Side-chain edits in a minibinder against a YdhG-like protein

The starting design is a helical minibinder of 66 residues, and the modelling cannot say with confidence how it sits on its target, a YdhG-like domain-containing protein from Actinomycetes. Every structure and every effect on binding described here is predicted by computation, not measured.

Target sequence: MGKPQTVDEYIGGFAGQGRELLEQVRALVLDAVPAASEAIKWGHPAWVHPSGTILFMVSGHTKHANVVFTPSTREAFDADLADFATGKGSVKLPYGRPVPGDLLRRMMAFRVREHEDDGVLWM

Starting binder sequence: SFEEALRRVEAELERQLGERDPELVRRIAAEFRRSPELAHAFYYAFLHGDDVAAEAIERLDRRLRQ

A model of the two together, with the target as the first chain:
Amino acid sequence: MGKPQTVDEYIGGFAGQGRELLEQVRALVLDAVPAASEAIKWGHPAWVHPSGTILFMVSGHTKHANVVFTPSTREAFDADLADFATGKGSVKLPYGRPVPGDLLRRMMAFRVREHEDDGVLWM
Amino acid sequence: SFEEALRRVEAELERQLGERDPELVRRIAAEFRRSPELAHAFYYAFLHGDDVAAEAIERLDRRLRQ
Repeated sequence: MGKPQTVDEYIGGFAGQGRELLEQVRALVLDAVPAASEAIKWGHPAWVHPSGTILFMVSGHTKHANVVFTPSTREAFDADLADFATGKGSVKLPYGRPVPGDLLRRMMAFRVREHEDDGVLWM
Repeated sequence: SFEEALRRVEAELERQLGERDPELVRRIAAEFRRSPELAHAFYYAFLHGDDVAAEAIERLDRRLRQ
């Protein structure tokens, strides 16, 4: 098997709770940001705004996934993320735990608005 | 712009390594200027967290010692 070239192929490389979580995140993005297109960037799923900027990304690991936003988006939700492990732009989602769908949807919407209203790019 | 992205990545690199290994900071920063794709990949690693960024830095350090 070569490196995945699509989000389908990427998710297909996971099993069990990891695949289930990645599928839930993908479905959430499709519902929350239907205008975004899917891509693979640096070996991981990315969702791209019609303008061409990356909105957010996801990566799957052995026991968790990361959902990765801009630092400004992640920082805007500091209080809501108090119970999650986070990085500069990332939120860690352990496999086997409920996906925080409402929180992630709000973060995705914020990322879209910061780009469309204020011109915030991925980097 | 690439220049803005480069400044962000270099600032994060300096934060992680500046006091501990300033020569490695300079060597990696030089590589970022030669390769926009490398700079973008490191930015993504930095967004994940410090351990992911540290692994990316270690891999590059090993390559540069060749």

Each variant is made from the current lead, meaning the best design so far, and is compared with it. Edits always refer to the binder, and the starting design is the first lead.

The first variant is V9A+Y43R, and computed binding goes down. It trims a valine in helix 1 and replaces an aromatic ring in helix 3 with a flexible, positively charged side chain. Neither design has a reliable placement on the target, so contacts cannot explain the loss, and either edit could be responsible.

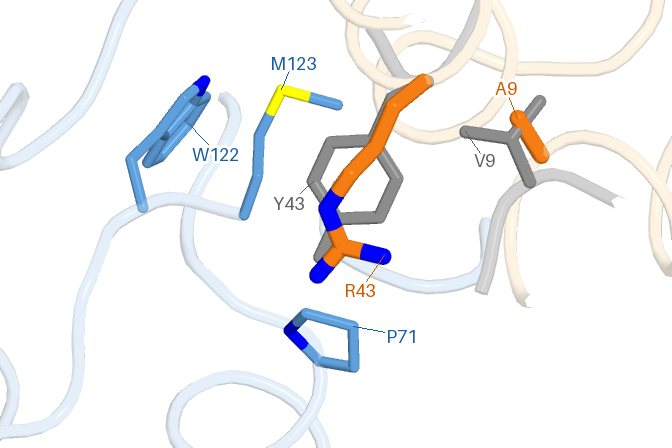
V9A+Y43R with target Pro71, Trp122 and Met123, showing old side chains in gray, new ones in orange and target residues in blue. Each close-up shows one of several predicted models, with close polar atoms joined by dashes; the text goes by what most predictions agree on, which may be fewer bonds.

With Y44Q, computed binding also goes down. Glutamine can still form hydrogen bonds from this helix 3 position, but it lacks the broad face of tyrosine. The ring may be what is missed, although the placement remains too uncertain to identify a lost contact.

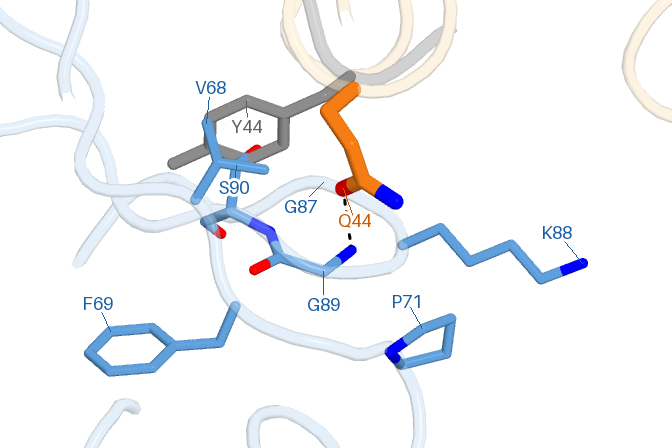
Y44Q, with the old binder laid onto the new pose near target Val68, Phe69, Pro71 and Gly87 to Ser90.

H40W lowers computed binding. Tryptophan offers more hydrophobic surface than the histidine it replaces in helix 3, yet the binder still finds no definite position. Extra aromatic bulk does not appear to help here.

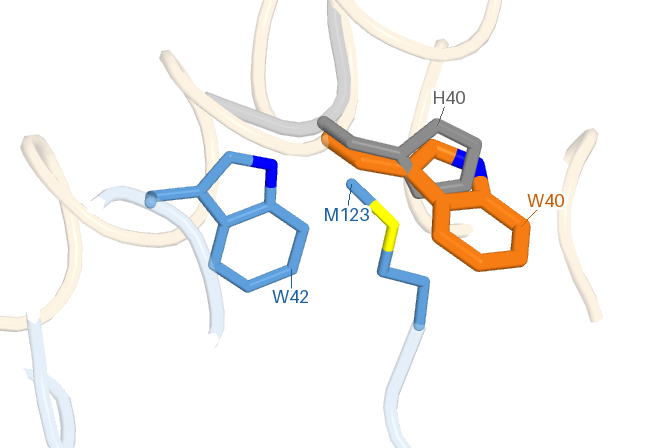
H40W beside target Trp42 and Met123.

Pairing E37Y+Y43V sends computed binding down. Helix 3 trades an acid for a ring at one site, and a ring for valine at another. Valine's branched side chain is generally a poor fit for helices, but there are no dependable contacts to interpret and the two effects cannot be separated.

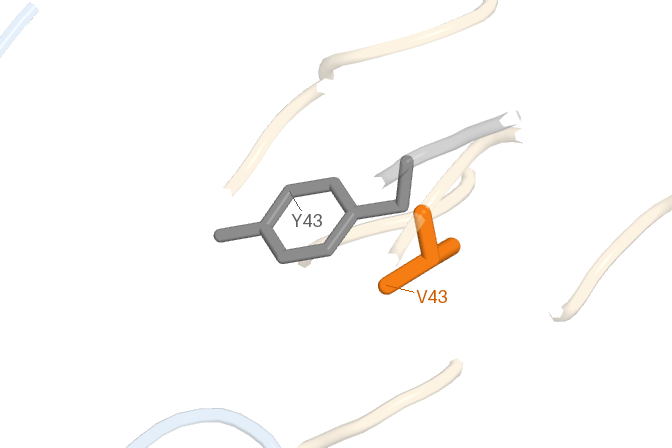
Y43V, with the old binder laid onto the new pose and no target residue near enough to draw.

With H40E, computed binding goes up sharply. The binder now takes a well-defined position, with Glu40 of helix 3 resting against target Trp42 and Met123. Glutamate has a slim hydrocarbon stem and a charged tip, which may fit beside these nonpolar groups better than a ring does. It shows no salt bridge, so any role for the charge is unexplained. This variant becomes the current lead.

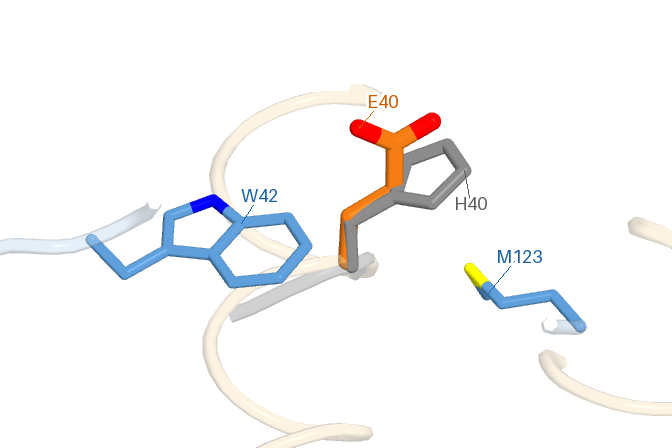
H40E beside target Trp42 and Met123.

E40F brings computed binding down steeply. Where Glu40 lay against target Trp42 and Met123, phenylalanine leaves the binder without a reliable placement. Those neighbours might seem to invite a hydrophobic ring, but histidine, tryptophan and phenylalanine all fare worse than glutamate, suggesting that rings suit this spot poorly.

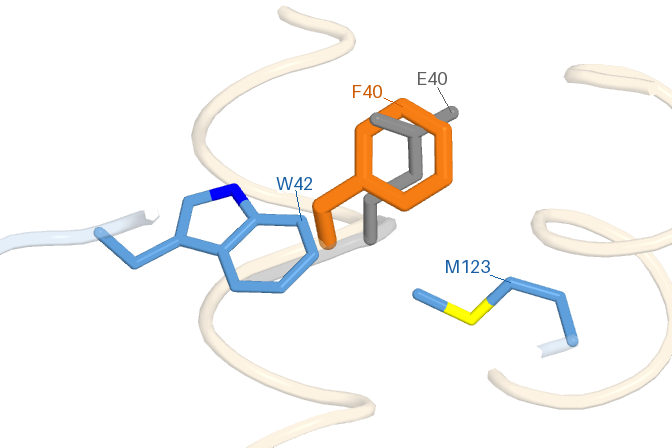
E40F beside target Trp42 and Met123.

The edit L47T causes a large fall in computed binding. In the current lead, Leu47 of helix 3 nestles among target Val68, Pro71, Gly89 and Trp122, while its backbone hydrogen-bonds to the backbone of the target loop from Lys88 to Ser90. With threonine, the placement becomes uncertain. This shorter, more polar side chain probably cannot fill the nonpolar site that helps align the two backbones.

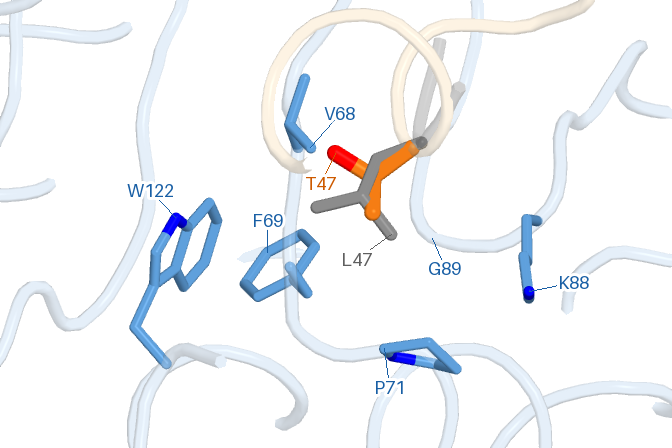
L47T among target Val68, Phe69, Pro71, Lys88, Gly89 and Trp122.

For Y43S, computed binding goes far down. Binder Tyr43 lies against target Met123, a favorable kind of pairing between an aromatic ring and a sulfur-containing side chain. Serine keeps a hydroxyl but has neither the ring nor its reach, which may be why the binder no longer settles into a clear position.

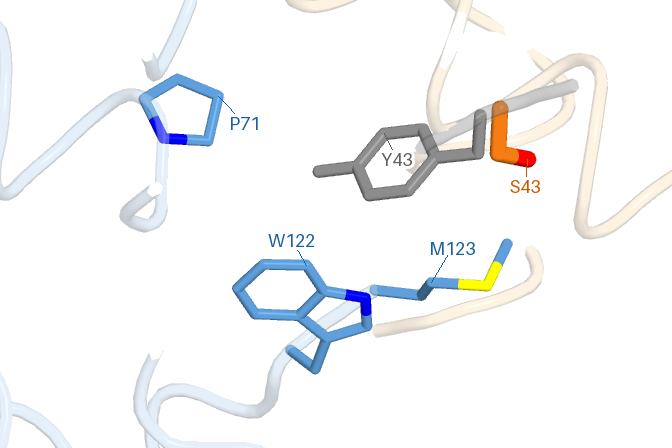
Y43S laid onto the earlier design's pose, with target Pro71, Trp122 and Met123.

Y43F also takes computed binding down sharply. Phenylalanine preserves the ring that meets target Met123, yet the placement again becomes unreliable. Together with the serine result, this suggests that position 43 needs both the ring and the hydroxyl at its tip. Tyr43 shows no hydrogen bond to the target, so the contacts do not explain the hydroxyl's importance.

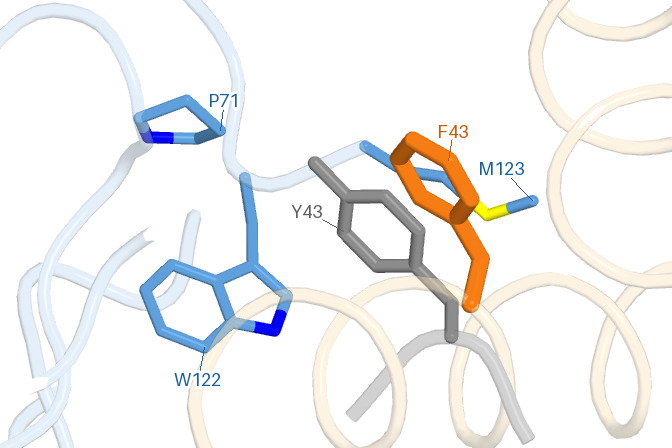
Y43F near target Pro71, Trp122 and Met123.

With L47A, computed binding drops a long way. A lone methyl group replaces the leucine that reached target Val68, Pro71 and Trp122, and no trustworthy pose remains. Alanine is very comfortable in helices and has the same backbone groups to offer, so lost side-chain packing is the likelier cause.

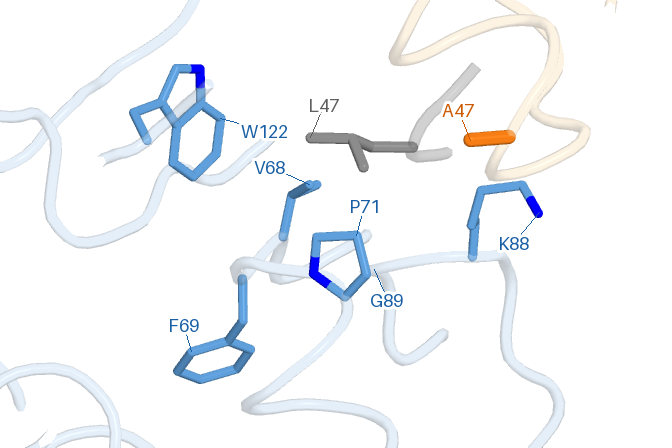
L47A laid onto the earlier design's pose, with target Val68, Phe69, Pro71, Lys88, Gly89 and Trp122.

The variant R8L+E40R drives computed binding far down. Binder Arg8, in helix 1, has no consistent contact with the target, whereas Glu40 touches target Trp42 and Met123. After the edits, the binder cannot be placed reliably. The longer side chain and reversed charge at position 40 are the natural suspects, though a contribution from R8L cannot be excluded.

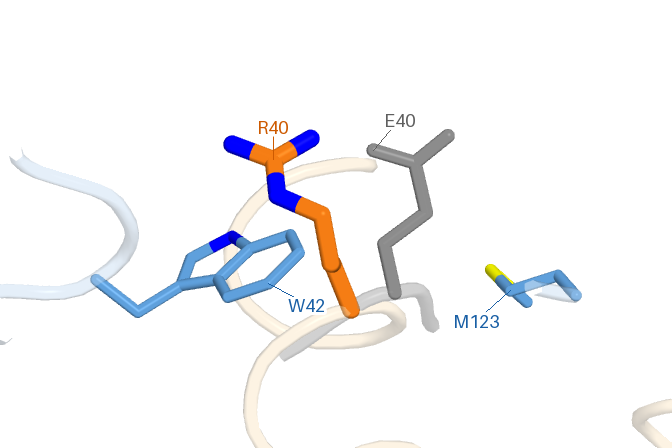
E40R laid onto the earlier design's pose, with target Trp42 and Met123.

With A5L+A41W, computed binding goes up. Both positions keep their partners: Leu5 in helix 1 meets target Met123, and Trp41 in helix 3 meets target Trp42. The larger side chains plausibly cover these nonpolar residues more fully than alanine does, but neither edit can be credited alone. Elsewhere, binder Phe46 comes to rest on target Lys88, and binder His48 switches its hydrogen bond from target Asn66 to Ser59. Both edits join H40E in the current lead.

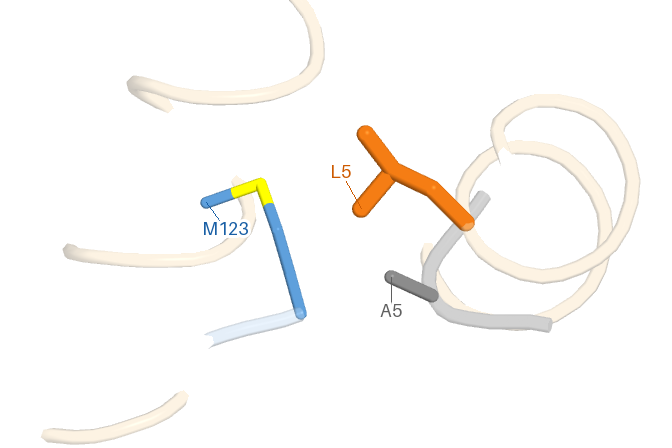
A5L beside target Met123.

Made in this new background, L47T again sends computed binding steeply down. The binder shifts, and Thr47 only grazes target Pro71, Lys88 and Met123, without leucine's backbone hydrogen bonds. Binder Leu5 and Glu40 both part from target Met123, and binder Tyr44 loses its hydrogen bond to target His44. New contacts form, including backbone bonds from binder Phe46 and His48 to target Lys88 and Gly89, but they evidently do not compensate. Leu47 seems to hold the wider interface in register.

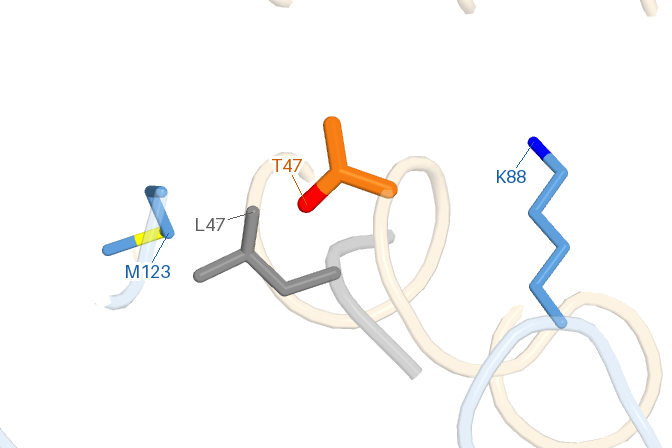
L47T, with the old binder laid onto the new pose near target Lys88 and Met123.

W41V leaves computed binding about the same. Valine still touches target Trp42, and while binder Phe46 loses its contact with target Lys88, binder Glu12 gains a salt bridge to that lysine. A large ring therefore seems unnecessary at position 41, where a smaller hydrophobic group does about as well. The current lead keeps Trp41.

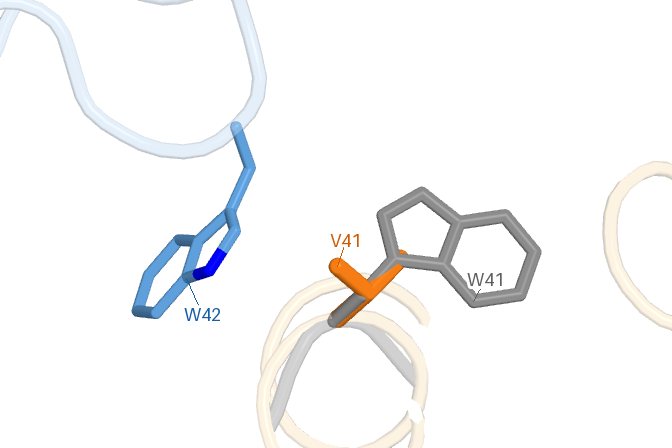
W41V beside target Trp42.

With G49W, computed binding goes down heavily. Gly49 sits in the loop after helix 3 and only brushes target Gly87 and Lys88, but tryptophan there leaves the pose undefined. There may be too little room between the two loops, or the binder's turn may need backbone angles that glycine adopts most easily. Light contact need not mean that a position is free to change.

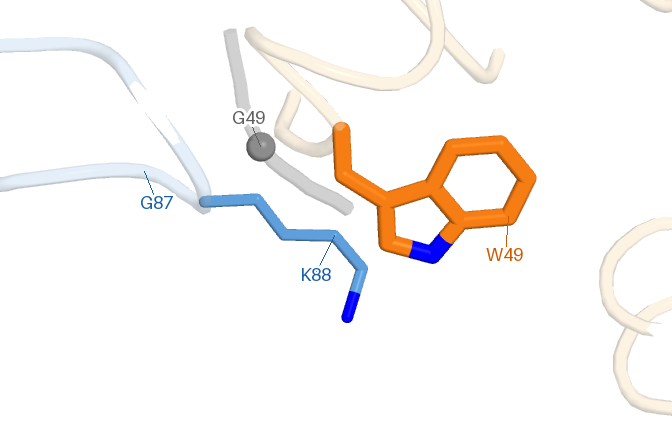
G49W near target Gly87 and Lys88.

H48Q raises computed binding. At the end of helix 3, histidine's hydrogen bond to target Ser59 gives way to bonds from glutamine to target His61 and Asn66. The residue keeps its packing against target Asn66 and Val68 and its backbone bond to Ser90. A flexible amide that both donates and accepts hydrogen bonds probably matches this polar patch better than a rigid ring.

The neighbours adjust too. Binder Tyr44 moves its hydrogen bond from target His44 to Ser59 and gains contact with Trp122, while binder Leu47 gives up one bond to target Ser90 but keeps the backbone pairing. H48Q is carried into the current lead.

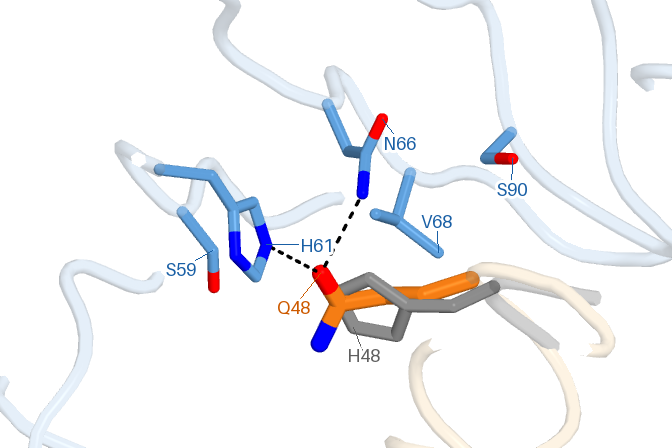
H48Q among target Ser59, His61, Asn66, Val68 and Ser90.

After Y44F, computed binding is essentially unchanged. The ring still lies against target Trp42, His44, Met57 and Val68, though the hydrogen bond to Ser59 and the contact with Trp122 disappear. Binder Gln48 loses its packing against target Asn66 but picks up a bond to Ser59, and binder Leu47 regains its bond to target Ser90, which may offset the losses. Unlike position 43, this site appears able to spare its hydroxyl. Tyr44 stays in the current lead.

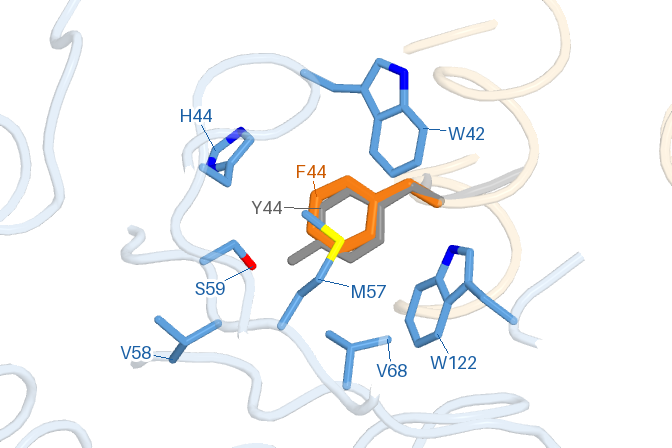
Y44F among target Trp42, His44, Met57, Val58, Ser59, Val68 and Trp122.

The pair L5Y+L47H pushes computed binding far down. Leu5 had touched target Met123, and Leu47 had filled the space by target Val68, Pro71, Lys88 and Trp122, but the variant has no dependable placement. A polar ring at position 47 is a plausible cause, given how threonine and alanine fare there, although the effect of Tyr5 is not isolated.

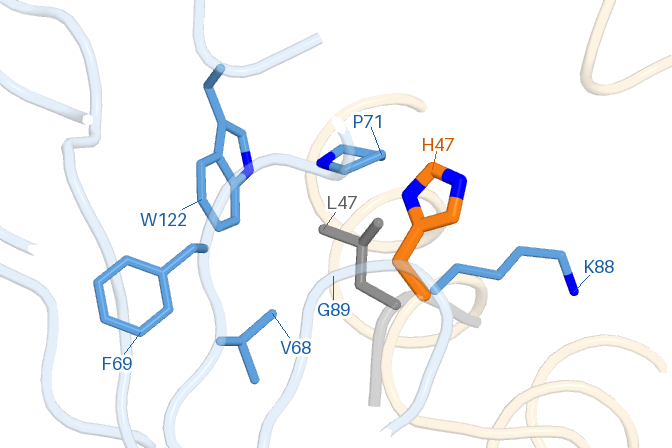
L47H among target Val68, Phe69, Pro71, Lys88, Gly89 and Trp122.

The best design overall carries A5L+H40E+A41W+H48Q. Its computed binding is far above that of the starting design, and its interface is predicted with confidence.

Final binder sequence: SFEELLRRVEAELERQLGERDPELVRRIAAEFRRSPELAEWFYYAFLQGDDVAAEAIERLDRRLRQ

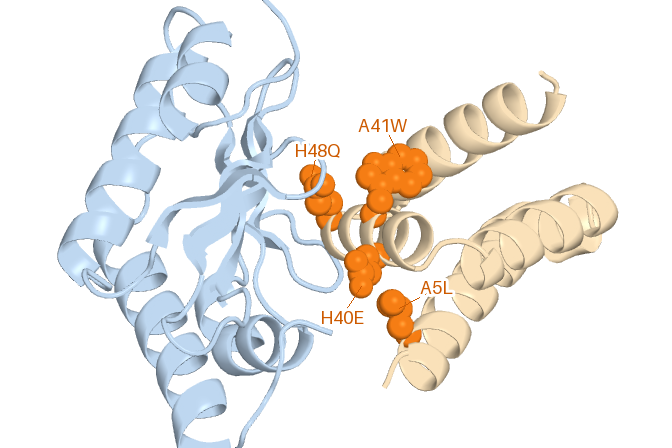
The whole final complex, with the target in pale blue, the binder in pale orange and the side chains that differ from the start as orange spheres.

For this target, the predictions favor a binder whose helix 3 carries most of the interface. They favor leucine at position 47, seated among target Val68, Pro71 and Trp122, with its backbone paired to the loop from Lys88 to Ser90. Position 40 does best with glutamate beside target Trp42 and Met123, and position 43 with tyrosine against Met123. Position 44 suits an aromatic ring, either tyrosine or phenylalanine, over target Trp42, His44, Met57 and Val68, while position 48 benefits from a glutamine that reaches target His61 and Asn66.

Around this core, the predictions favor leucine at position 5 together with a hydrophobic residue at 41, where tryptophan and valine do about equally well. Binder Phe46 against target Lys88 and a salt bridge from binder Asp51 to target Lys92 complete the modelled interface, though no variant edits those binder residues. The changes to avoid are rings and probably positive charge at 40, loss of the hydroxyl or ring at 43, loss of the ring at 44, smaller or more polar residues at 47, and bulk in place of Gly49.